Student: The target is a winged helix DNA-binding protein from Actinomycetota: MAAEPNIGVLLFIAYRSLENHVFAELAAAGHDDITQAQAKLLQRVDEDGSRLSDLAESAQVTKQTAGYLVDQLEKAGYVERTIDPADARARLVRLTAQARALRPVGDAAVAEVEARWTAHLGKRRMDQLHDILTRLREITDPYLDR

The starting design is a 94-residue minibinder: SGLYVVLDGALRGKPVSLFLIVSDDEAFIFVNYEGRRELLAAFKVDPELRRKFAEFIRSIRPSSMEEAFDMAIRFLRENGVDASALEEFFRRNR

Predicted starting complex, target first:
């Protein structure tokens, strides 16, 4: 008989299912030219723009890797580099309209998954799951206030 | 939260897709035609305009891509949104 999955495996399976659906919906909405690595980096870009070093830190990649991903995203039209208004010697990576349009598509995709999970679990258990994960975030998310 | 629709069809006998997308505070119109994606509109929405655009997204049922473009152009004009990029794209490709 197969061993029962531990909590880490259970969380990974659930997240992987959600992630796969989100990327399928992004592709269906005409964004089939973005990789998961690129999309994850985009999620770390602040609404006012991010310096490359801050972006690398928040995405937990090297500055060289962040630079490479930003270059690819810039070529594809998802980001642009602008001068930091607070410091004319610094540049910020900012989202374009093309990248900002990813958010509502992703949100809709997540909502569809949540509706499906709610239909399976029931509203009470789904609400409990959300609450439990929110509480766990207090000790698992080093960027909680960002 | 977000809402979008994809309208697929043809212009000049070639496949075209028109994307209408709205977030909580911004709306977007994209086209994919001849293997190229082009932004045709991006505009801020207040709660009333968001509600109108969301209803437009939910209700739009064009019988052709020409009608889809006409309906989108009319929506933008009726709500004071710059429709020039959408109008120019449509004029150049119909």
């Amino acid at each position: 008989m197969a061993a029962e999955p531990n909590i880490g495996v259970l969380l990974f399976i659930a997240y992987r299912s959600l992630e796969n659906h989100v990327f399928a919906e992004l592709a269906a909405a005409g964004h089939d030219d973005i990789t998961q690595a690129q999309a994850k980096l985009l999620q770390r870009v602040d609404e006012d723009g991010s310096r490359l070093s801050d972006l690398a830190e928040s995405a937990q990649v090297t500055k060289q890797t962040a630079g490479y991903l930003v270059d690819q995203l810039e070529k594809a039209g998802y980001v642009e580099r602008t001068i930091d208004p607070a410091d004319a010697r610094a540049r910020l990576v900012r989202l374009t309209a093309q990248a900002r349009a990813l958010r509502p598509v992703g949100d809709a995709a997540v909502a569809e998954v949540e509706a499906r999970w709610t239909a399976h679990l029931g509203k009470r258990r789904m609400d409990q799951l959300h609450d439990i994960l929110t509480r766990l975030r207090e000790i698992t998310d080093p960027y909680l206030d960002r | 939260s977000g809402l979008y629709v994809v309208l697929d069809g043809a212009l000049r006998g070639k496949p075209v897709s028109l994307f209408l997308i709205v977030s909580d505070d911004e709306a977007f119109i994209f086209v994919n035609y001849e293997g190229r994606r082009e932004l045709l509109a991006a505009f801020k929405v207040d709660p009333e305009l968001r509600r109108k655009f969301a209803e437009f997204i939910r209700s739009i049922r064009p019988s052709s891509m020409e009608e889809a473009f006409d309906m989108a152009i009319r929506f933008l004009r009726e709500n004071g949104v710059d429709a020039s990029a959408l109008e120019e794209f449509f004029r150049r490709n119909r």

How does it sit on the target?

Tutor: Its four strands lie against the target's helices and a neighboring loop. Binder residues Tyr4, Phe19, Ile21, Phe28 and Phe30 cover a largely nonpolar surface that includes target Ala29, Ala97, Ala101, Pro104 and Val105. Binder Glu26 and Arg37 form salt bridges with target Arg100 and Asp33, respectively. Every structure and outcome we discuss is a computed prediction, untested by experiment.

Student: The first round is N32K, on strand 3, where binder Asn32 has no steady contact with the target. Would the variant bind less well than the start?

Tutor: No, it is predicted to bind better, and the swap is kept. Binder Lys32 forms a salt bridge with target Asp32, although binder Arg37 loses a hydrogen bond to target Gln98. A long, positive side chain probably suits this acidic loop.

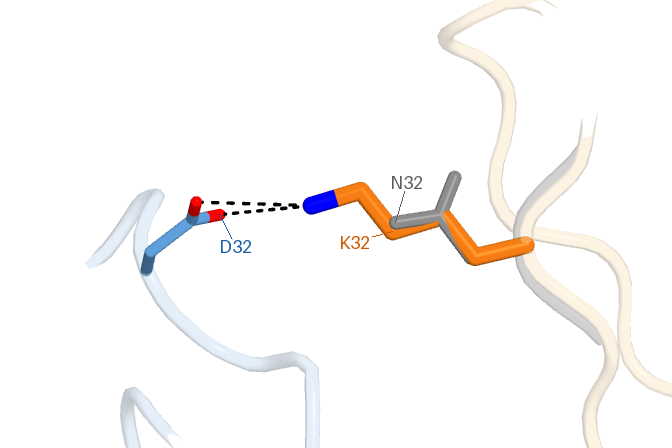
N32K beside target Asp32, with the old side chain gray, the new one orange and target residues blue. Each close-up shows one of several predicted models, with close polar atoms joined by dashes; some don't hold up in repeat predictions, and the text doesn't count them.

Student: Binder Phe28, on strand 3, rests against target Ala97, Arg100 and Ala101. Tell me what F28L does to affinity.

Tutor: It sharply lowers predicted affinity. The variant has no reliable placement on the target, so its contacts are unknown. Leucine may be unable to replace the broad ring covering those small alanines.

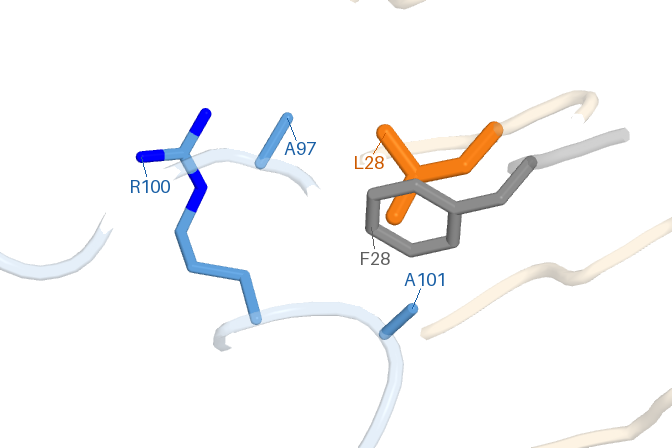
F28L with target Ala97, Arg100 and Ala101.

Student: Suppose someone swaps in E26D, shortening the strand 3 glutamate that pairs with target Arg100. Is that an upgrade?

Tutor: No, a large predicted downgrade, with no dependable bound structure. Aspartate keeps the charge but is one carbon shorter, which suggests that reach matters for this salt bridge.

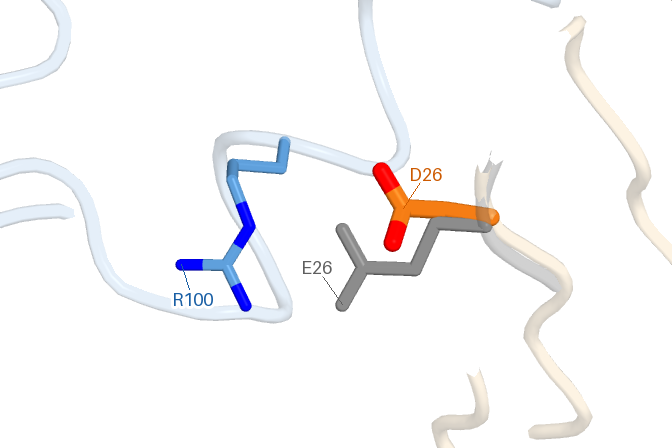
E26D with target Arg100.

Student: On the same strand, binder Phe30 lies against target Gln98 and Ala101. Tell me if F30V compromises binding.

Tutor: Yes, predicted binding suffers badly, and how the variant docks is uncertain. Valine is short and branches close to the backbone, so it may leave a gap over the target helix.

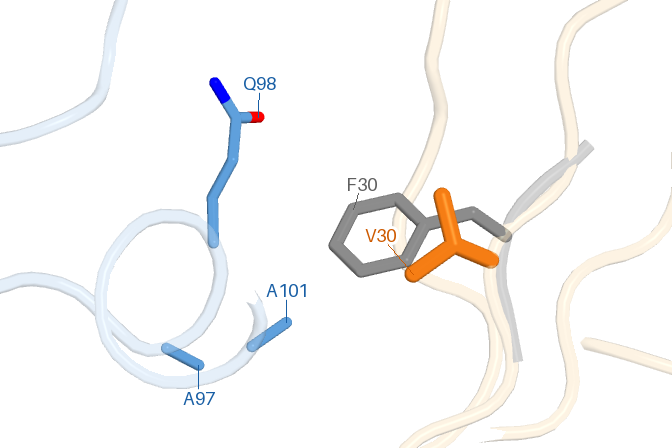
F30V with target Ala97, Gln98 and Ala101.

Student: Binder Phe19, on strand 2, touches target Ala29 and Gly30. Say what F19I does to the interaction.

Tutor: It tightens the modelled interaction greatly, and joins N32K in the best design so far. Ile19 still touches Ala29. Elsewhere, binder Phe30 gains contact with target His31, and the backbone of binder Ser1 hydrogen-bonds to target Asp107. Isoleucine is smaller and well suited to strands, so it may let the sheet settle more snugly.

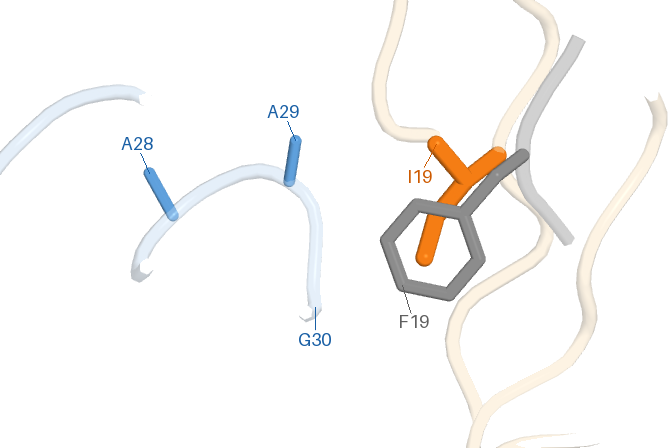
F19I with target Ala28, Ala29 and Gly30.

Student: Binder Ser23 sits in a loop against target Pro104. Would the S23I variant bind less well than the best design so far?

Tutor: Yes, far less well in the prediction, which offers no convincing bound arrangement. A bulky, branched side chain may crowd the proline or strain the binder's loop.

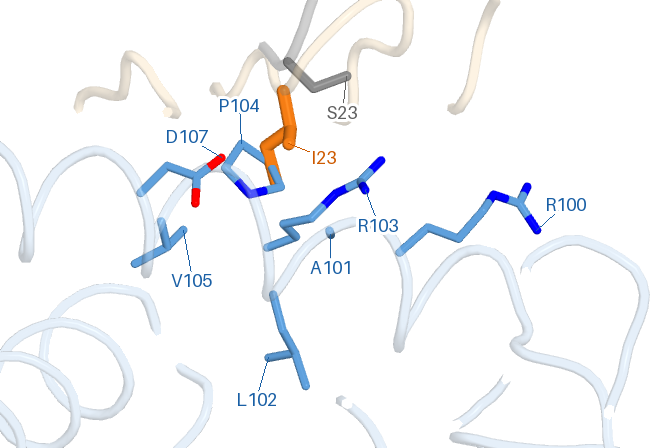
S23I laid onto the earlier design's pose, with target Pro104 and neighbors including Arg100, Ala101 and Asp107.

Student: Binder Phe30 now meets target His31, Gln98 and Ala101. What does F30L do to affinity?

Tutor: It leaves predicted affinity about the same, so phenylalanine stays. Leu30 only grazes His31 and Ala101, but binder Leu39 gains contact with target Gln98. That compensation, along with leucine's longer reach, may explain why it fares better than valine.

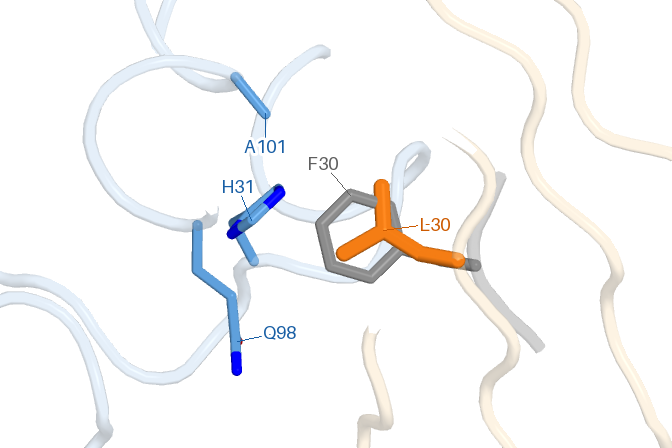
F30L with target His31, Gln98 and Ala101.

Student: Binder Val22, on strand 2, just brushes target Pro104. Would V22Y be an upgrade?

Tutor: No, a predicted downgrade. Tyr22 makes equally little contact, while the binder loses Ser1's bond to target Asp107 and Tyr4's packing against target Ala108. The large ring may indirectly shift how the binder sits.

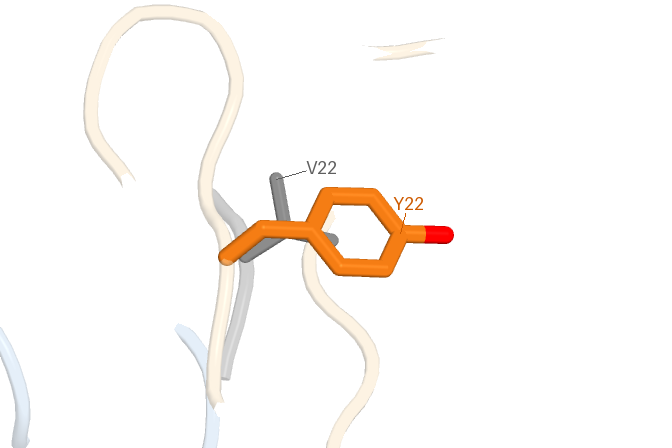
V22Y, with no target residue close enough to be drawn.

Student: Binder Leu39, on strand 4, lightly touches target Ala97. Does L39Q compromise binding?

Tutor: Yes, binding is expected to weaken. Gln39 only skims target Ala97 and Gln98. Binder Tyr4 and Arg37 gain packing against target Glu25 and Gln98, respectively, but binder Ser1 loses its hydrogen bond. The position may prefer a nonpolar side chain, though these mixed changes give no clear explanation.

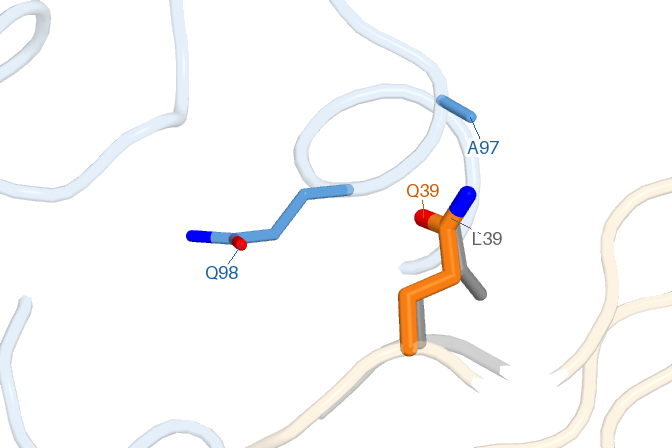
L39Q with target Ala97 and Gln98.

Student: Gly2, in the binder's opening loop, makes faint contact with target Pro104, Asp107 and Ala108. Say what G2W does to the interaction.

Tutor: It loosens the predicted interaction severely, leaving no trustworthy picture of the complex. Tryptophan may be too bulky here, or the loop may need glycine's flexibility.

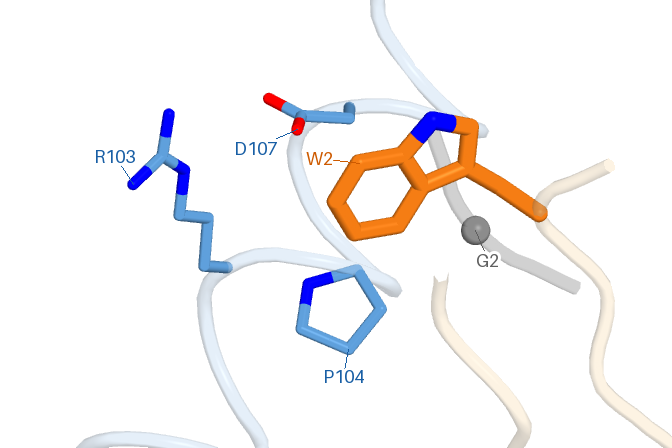
G2W with target Arg103, Pro104 and Asp107.

Student: Binder Arg37, on strand 4, pairs with target Asp33, leans on His31, and hydrogen-bonds to Tyr78 and the Gly30 backbone. Would R37Y bind less well?

Tutor: Yes, it is predicted to bind much less well, and its placement is unresolved. Tyrosine lacks arginine's charge and multiple hydrogen-bond donors, so it probably cannot serve all those partners.

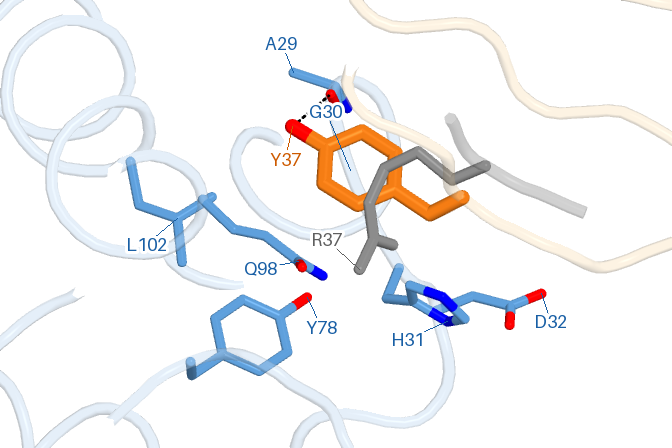
R37Y with target Gly30, His31, Asp32, Tyr78 and Gln98.

Student: Binder Val6, on strand 1, scarcely reaches target Ala28 and Ala29. Tell me what V6F does to affinity.

Tutor: It lowers computed affinity a great deal. Phe6 does press against both alanines, and binder Arg37 gains packing with target Gly30. However, binder Tyr4 loses target Ala29, and binder Ser1 loses its bond. The ring seems to win its contacts at the expense of existing ones.

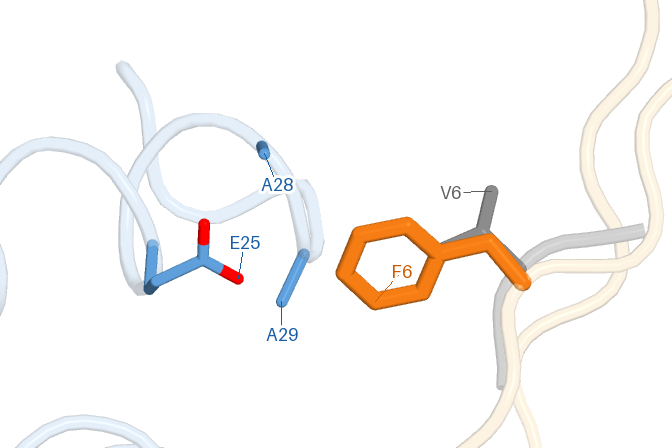
V6F with target Glu25, Ala28 and Ala29.

Student: Suppose R37L replaces the arginine that engages target Gly30, His31, Asp33 and Tyr78. Is that an upgrade?

Tutor: No, a steep downgrade in predicted binding. Leu37 keeps only the His31 contact, and binder Ser1's bond also disappears. Nonpolar packing apparently cannot replace the salt bridge and hydrogen bonds.

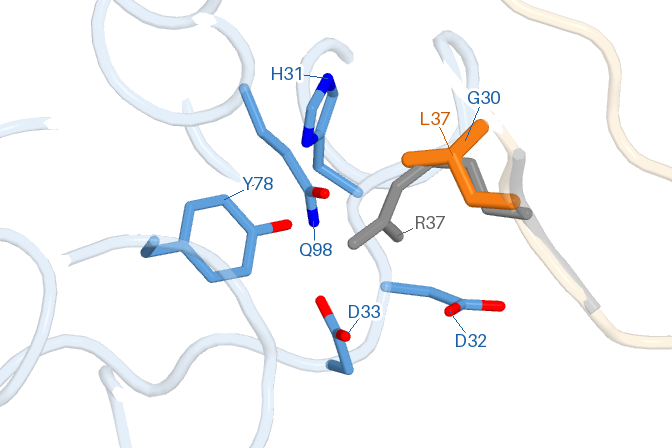
R37L with target Gly30, His31, Asp33 and Tyr78.

Student: The next round is V22L/S23G. Binder Val22 brushes target Pro104, and binder Ser23 rests against it. Tell me if the pair compromises binding.

Tutor: It doesn't; it strengthens predicted binding, and both swaps carry forward. Leu22 and Gly23 each touch Pro104 only lightly, so added contact doesn't explain the gain. Glycine might ease the turn, or leucine might support the strand, but neither is tested alone.

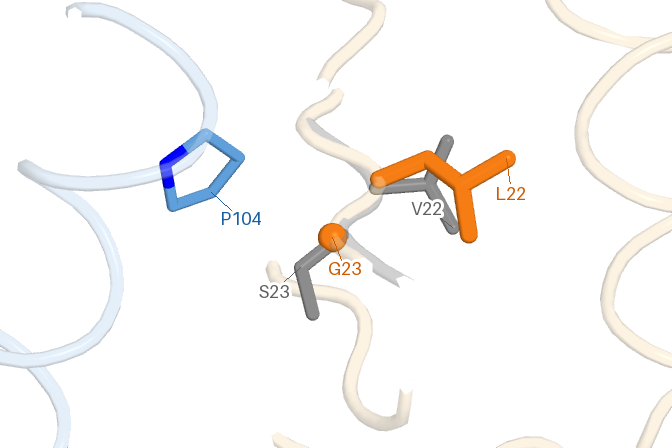
V22L/S23G with target Pro104.

Student: Binder Gly2 skims target Pro104, Asp107 and Ala108. Binder Tyr4, on strand 1, hydrogen-bonds to target Glu25 and covers Ala29, Val105 and Ala108. What does G2W/Y4K do to the interaction?

Tutor: It greatly loosens the modelled interaction. Trp2 packs against the residues glycine skims. Lys4 forms a salt bridge with Glu25 and keeps Val105 but gives up both alanines, and binder Ser1's bond is lost. Losing the tyrosine ring may hurt, but G2W alone also does badly in an earlier design, so Y4K's share is unclear.

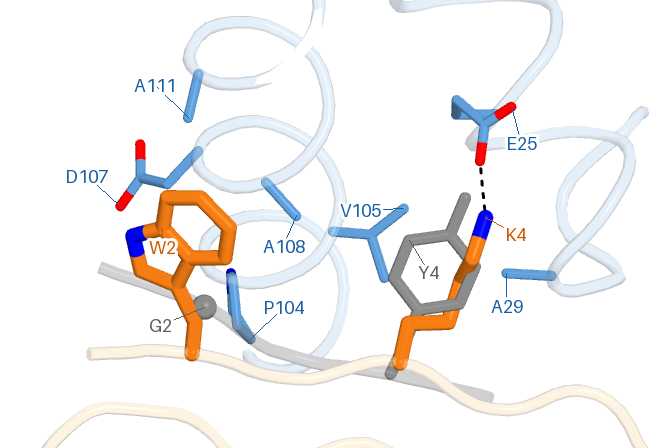
G2W/Y4K with target Glu25, Ala29, Pro104, Val105, Asp107 and Ala108.

Student: Binder Leu22 has only marginal contact with target Pro104. Would L22Y bind less well than the best design so far?

Tutor: Yes, far less well, according to the prediction. Tyr22 hardly meets Pro104, and again the binder loses Ser1's bond to target Asp107 and Tyr4's contact with target Ala108. The repetition suggests that tyrosine here disturbs the seating of the binder's first few residues.

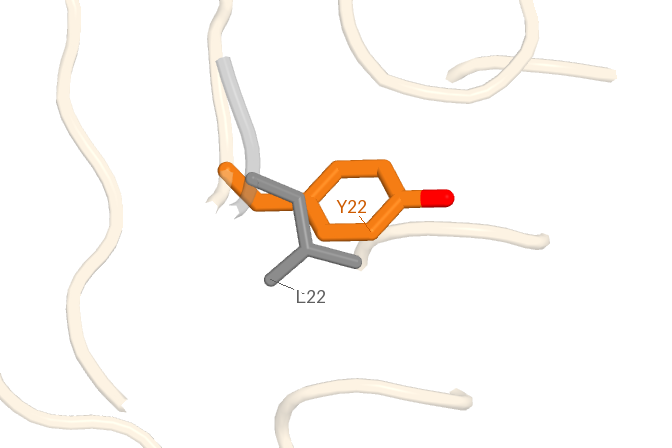
L22Y, with no target residue near enough to be shown.

Student: In the best design so far, binder Arg37 hydrogen-bonds to target Gln98 again, besides engaging Gly30, His31, Asp33 and Tyr78. What does R37S do to affinity?

Tutor: Predicted affinity falls steeply. Ser37 touches Gly30 and bonds to its backbone, but it is uncharged and probably too short for the other partners.

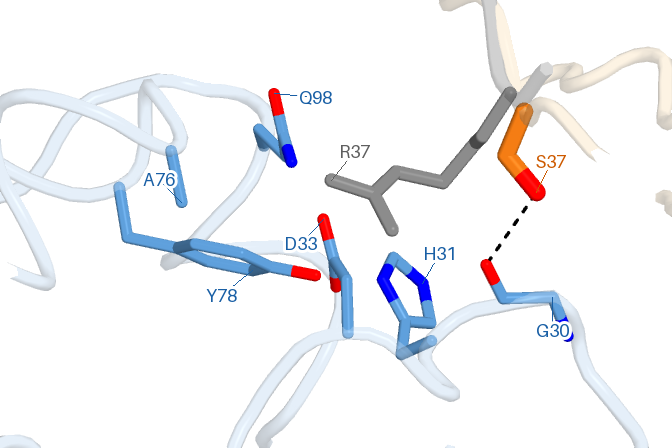
R37S with target Gly30, His31, Asp33, Tyr78 and Gln98.

Student: Suppose someone swaps in R37N, replacing that same arginine at the target loop. Would that be an upgrade?

Tutor: No, a predicted downgrade, though milder than with serine. Asn37 likewise touches target Gly30 and bonds to its backbone, losing the rest of the network. The contacts don't explain why it costs less.

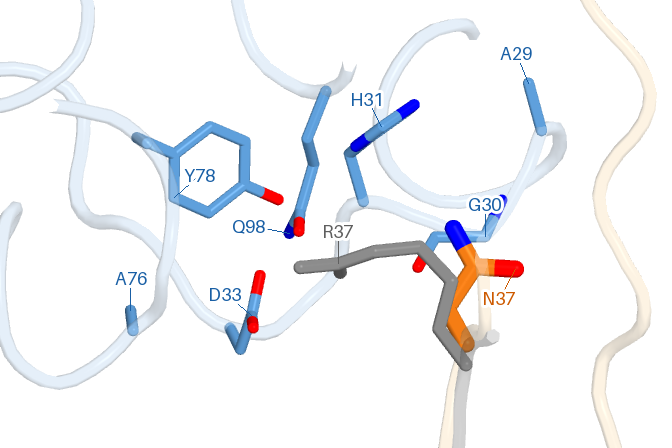
R37N with target Gly30, His31, Asp33, Tyr78 and Gln98.

Student: R37Y comes up again, now in the design carrying V22L/S23G, where the arginine holds that same network. Does it compromise binding?

Tutor: Yes, predicted binding is heavily compromised. Tyr37 lies against target Gly30, His31 and Gln98 and hydrogen-bonds to His31, while binder Phe30 loses its contact with that histidine. The ring finds room, but apparently cannot make up for arginine's salt bridge and hydrogen bonds.

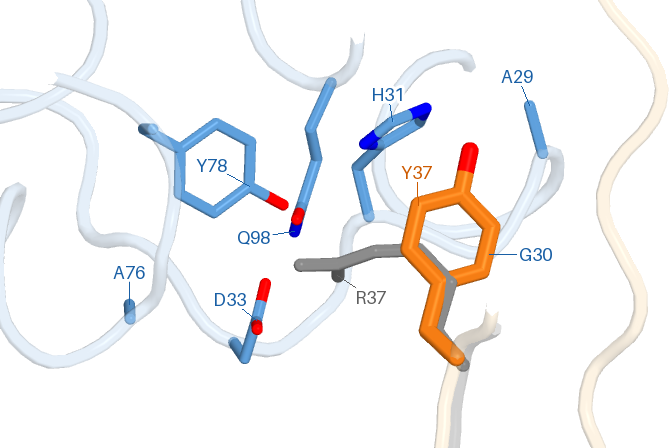
R37Y with target Gly30, His31, Asp33, Tyr78 and Gln98.

Student: Which design is best overall?

Tutor: The one carrying F19I/V22L/S23G/N32K, which has a confidently modelled interface and is predicted to bind far better than the start: SGLYVVLDGALRGKPVSLILILGDDEAFIFVKYEGRRELLAAFKVDPELRRKFAEFIRSIRPSSMEEAFDMAIRFLRENGVDASALEEFFRRNR

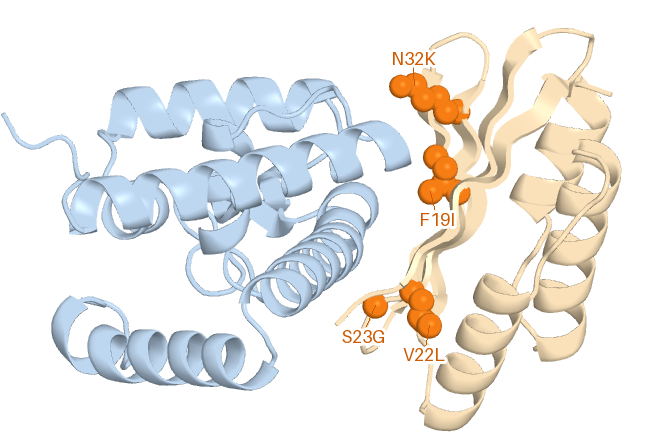
The whole final complex, with the target pale blue, the binder pale orange and side chains that differ from the start as orange spheres.

Student: So what does this target want from a binder?

Tutor: The predictions favor a close-fitting nonpolar sheet over the target's alanine-rich helical surface. On the binder, that means Tyr4, which also bonds to target Glu25, compact Ile19 alongside Ile21, an aromatic ring at 28, and phenylalanine or leucine rather than valine at 30.

Around that patch, they favor long, complementary charges: binder Glu26 for target Arg100, binder Lys32 for target Asp32, and binder Arg37 for target Asp33 and the nearby hydrogen-bond partners. Every replacement tried for that arginine fares worse.

At the binder's margins, they favor Leu22 together with Gly23, and keeping Gly2, Val6 and Leu39. They argue against shortening Glu26 or adding bulk such as Trp2, Phe6, Tyr22 or Ile23. A larger side chain can gain contacts and still lower predicted affinity, and several poorer variants lose the backbone bond from binder Ser1 to target Asp107, so judge each swap across the whole interface.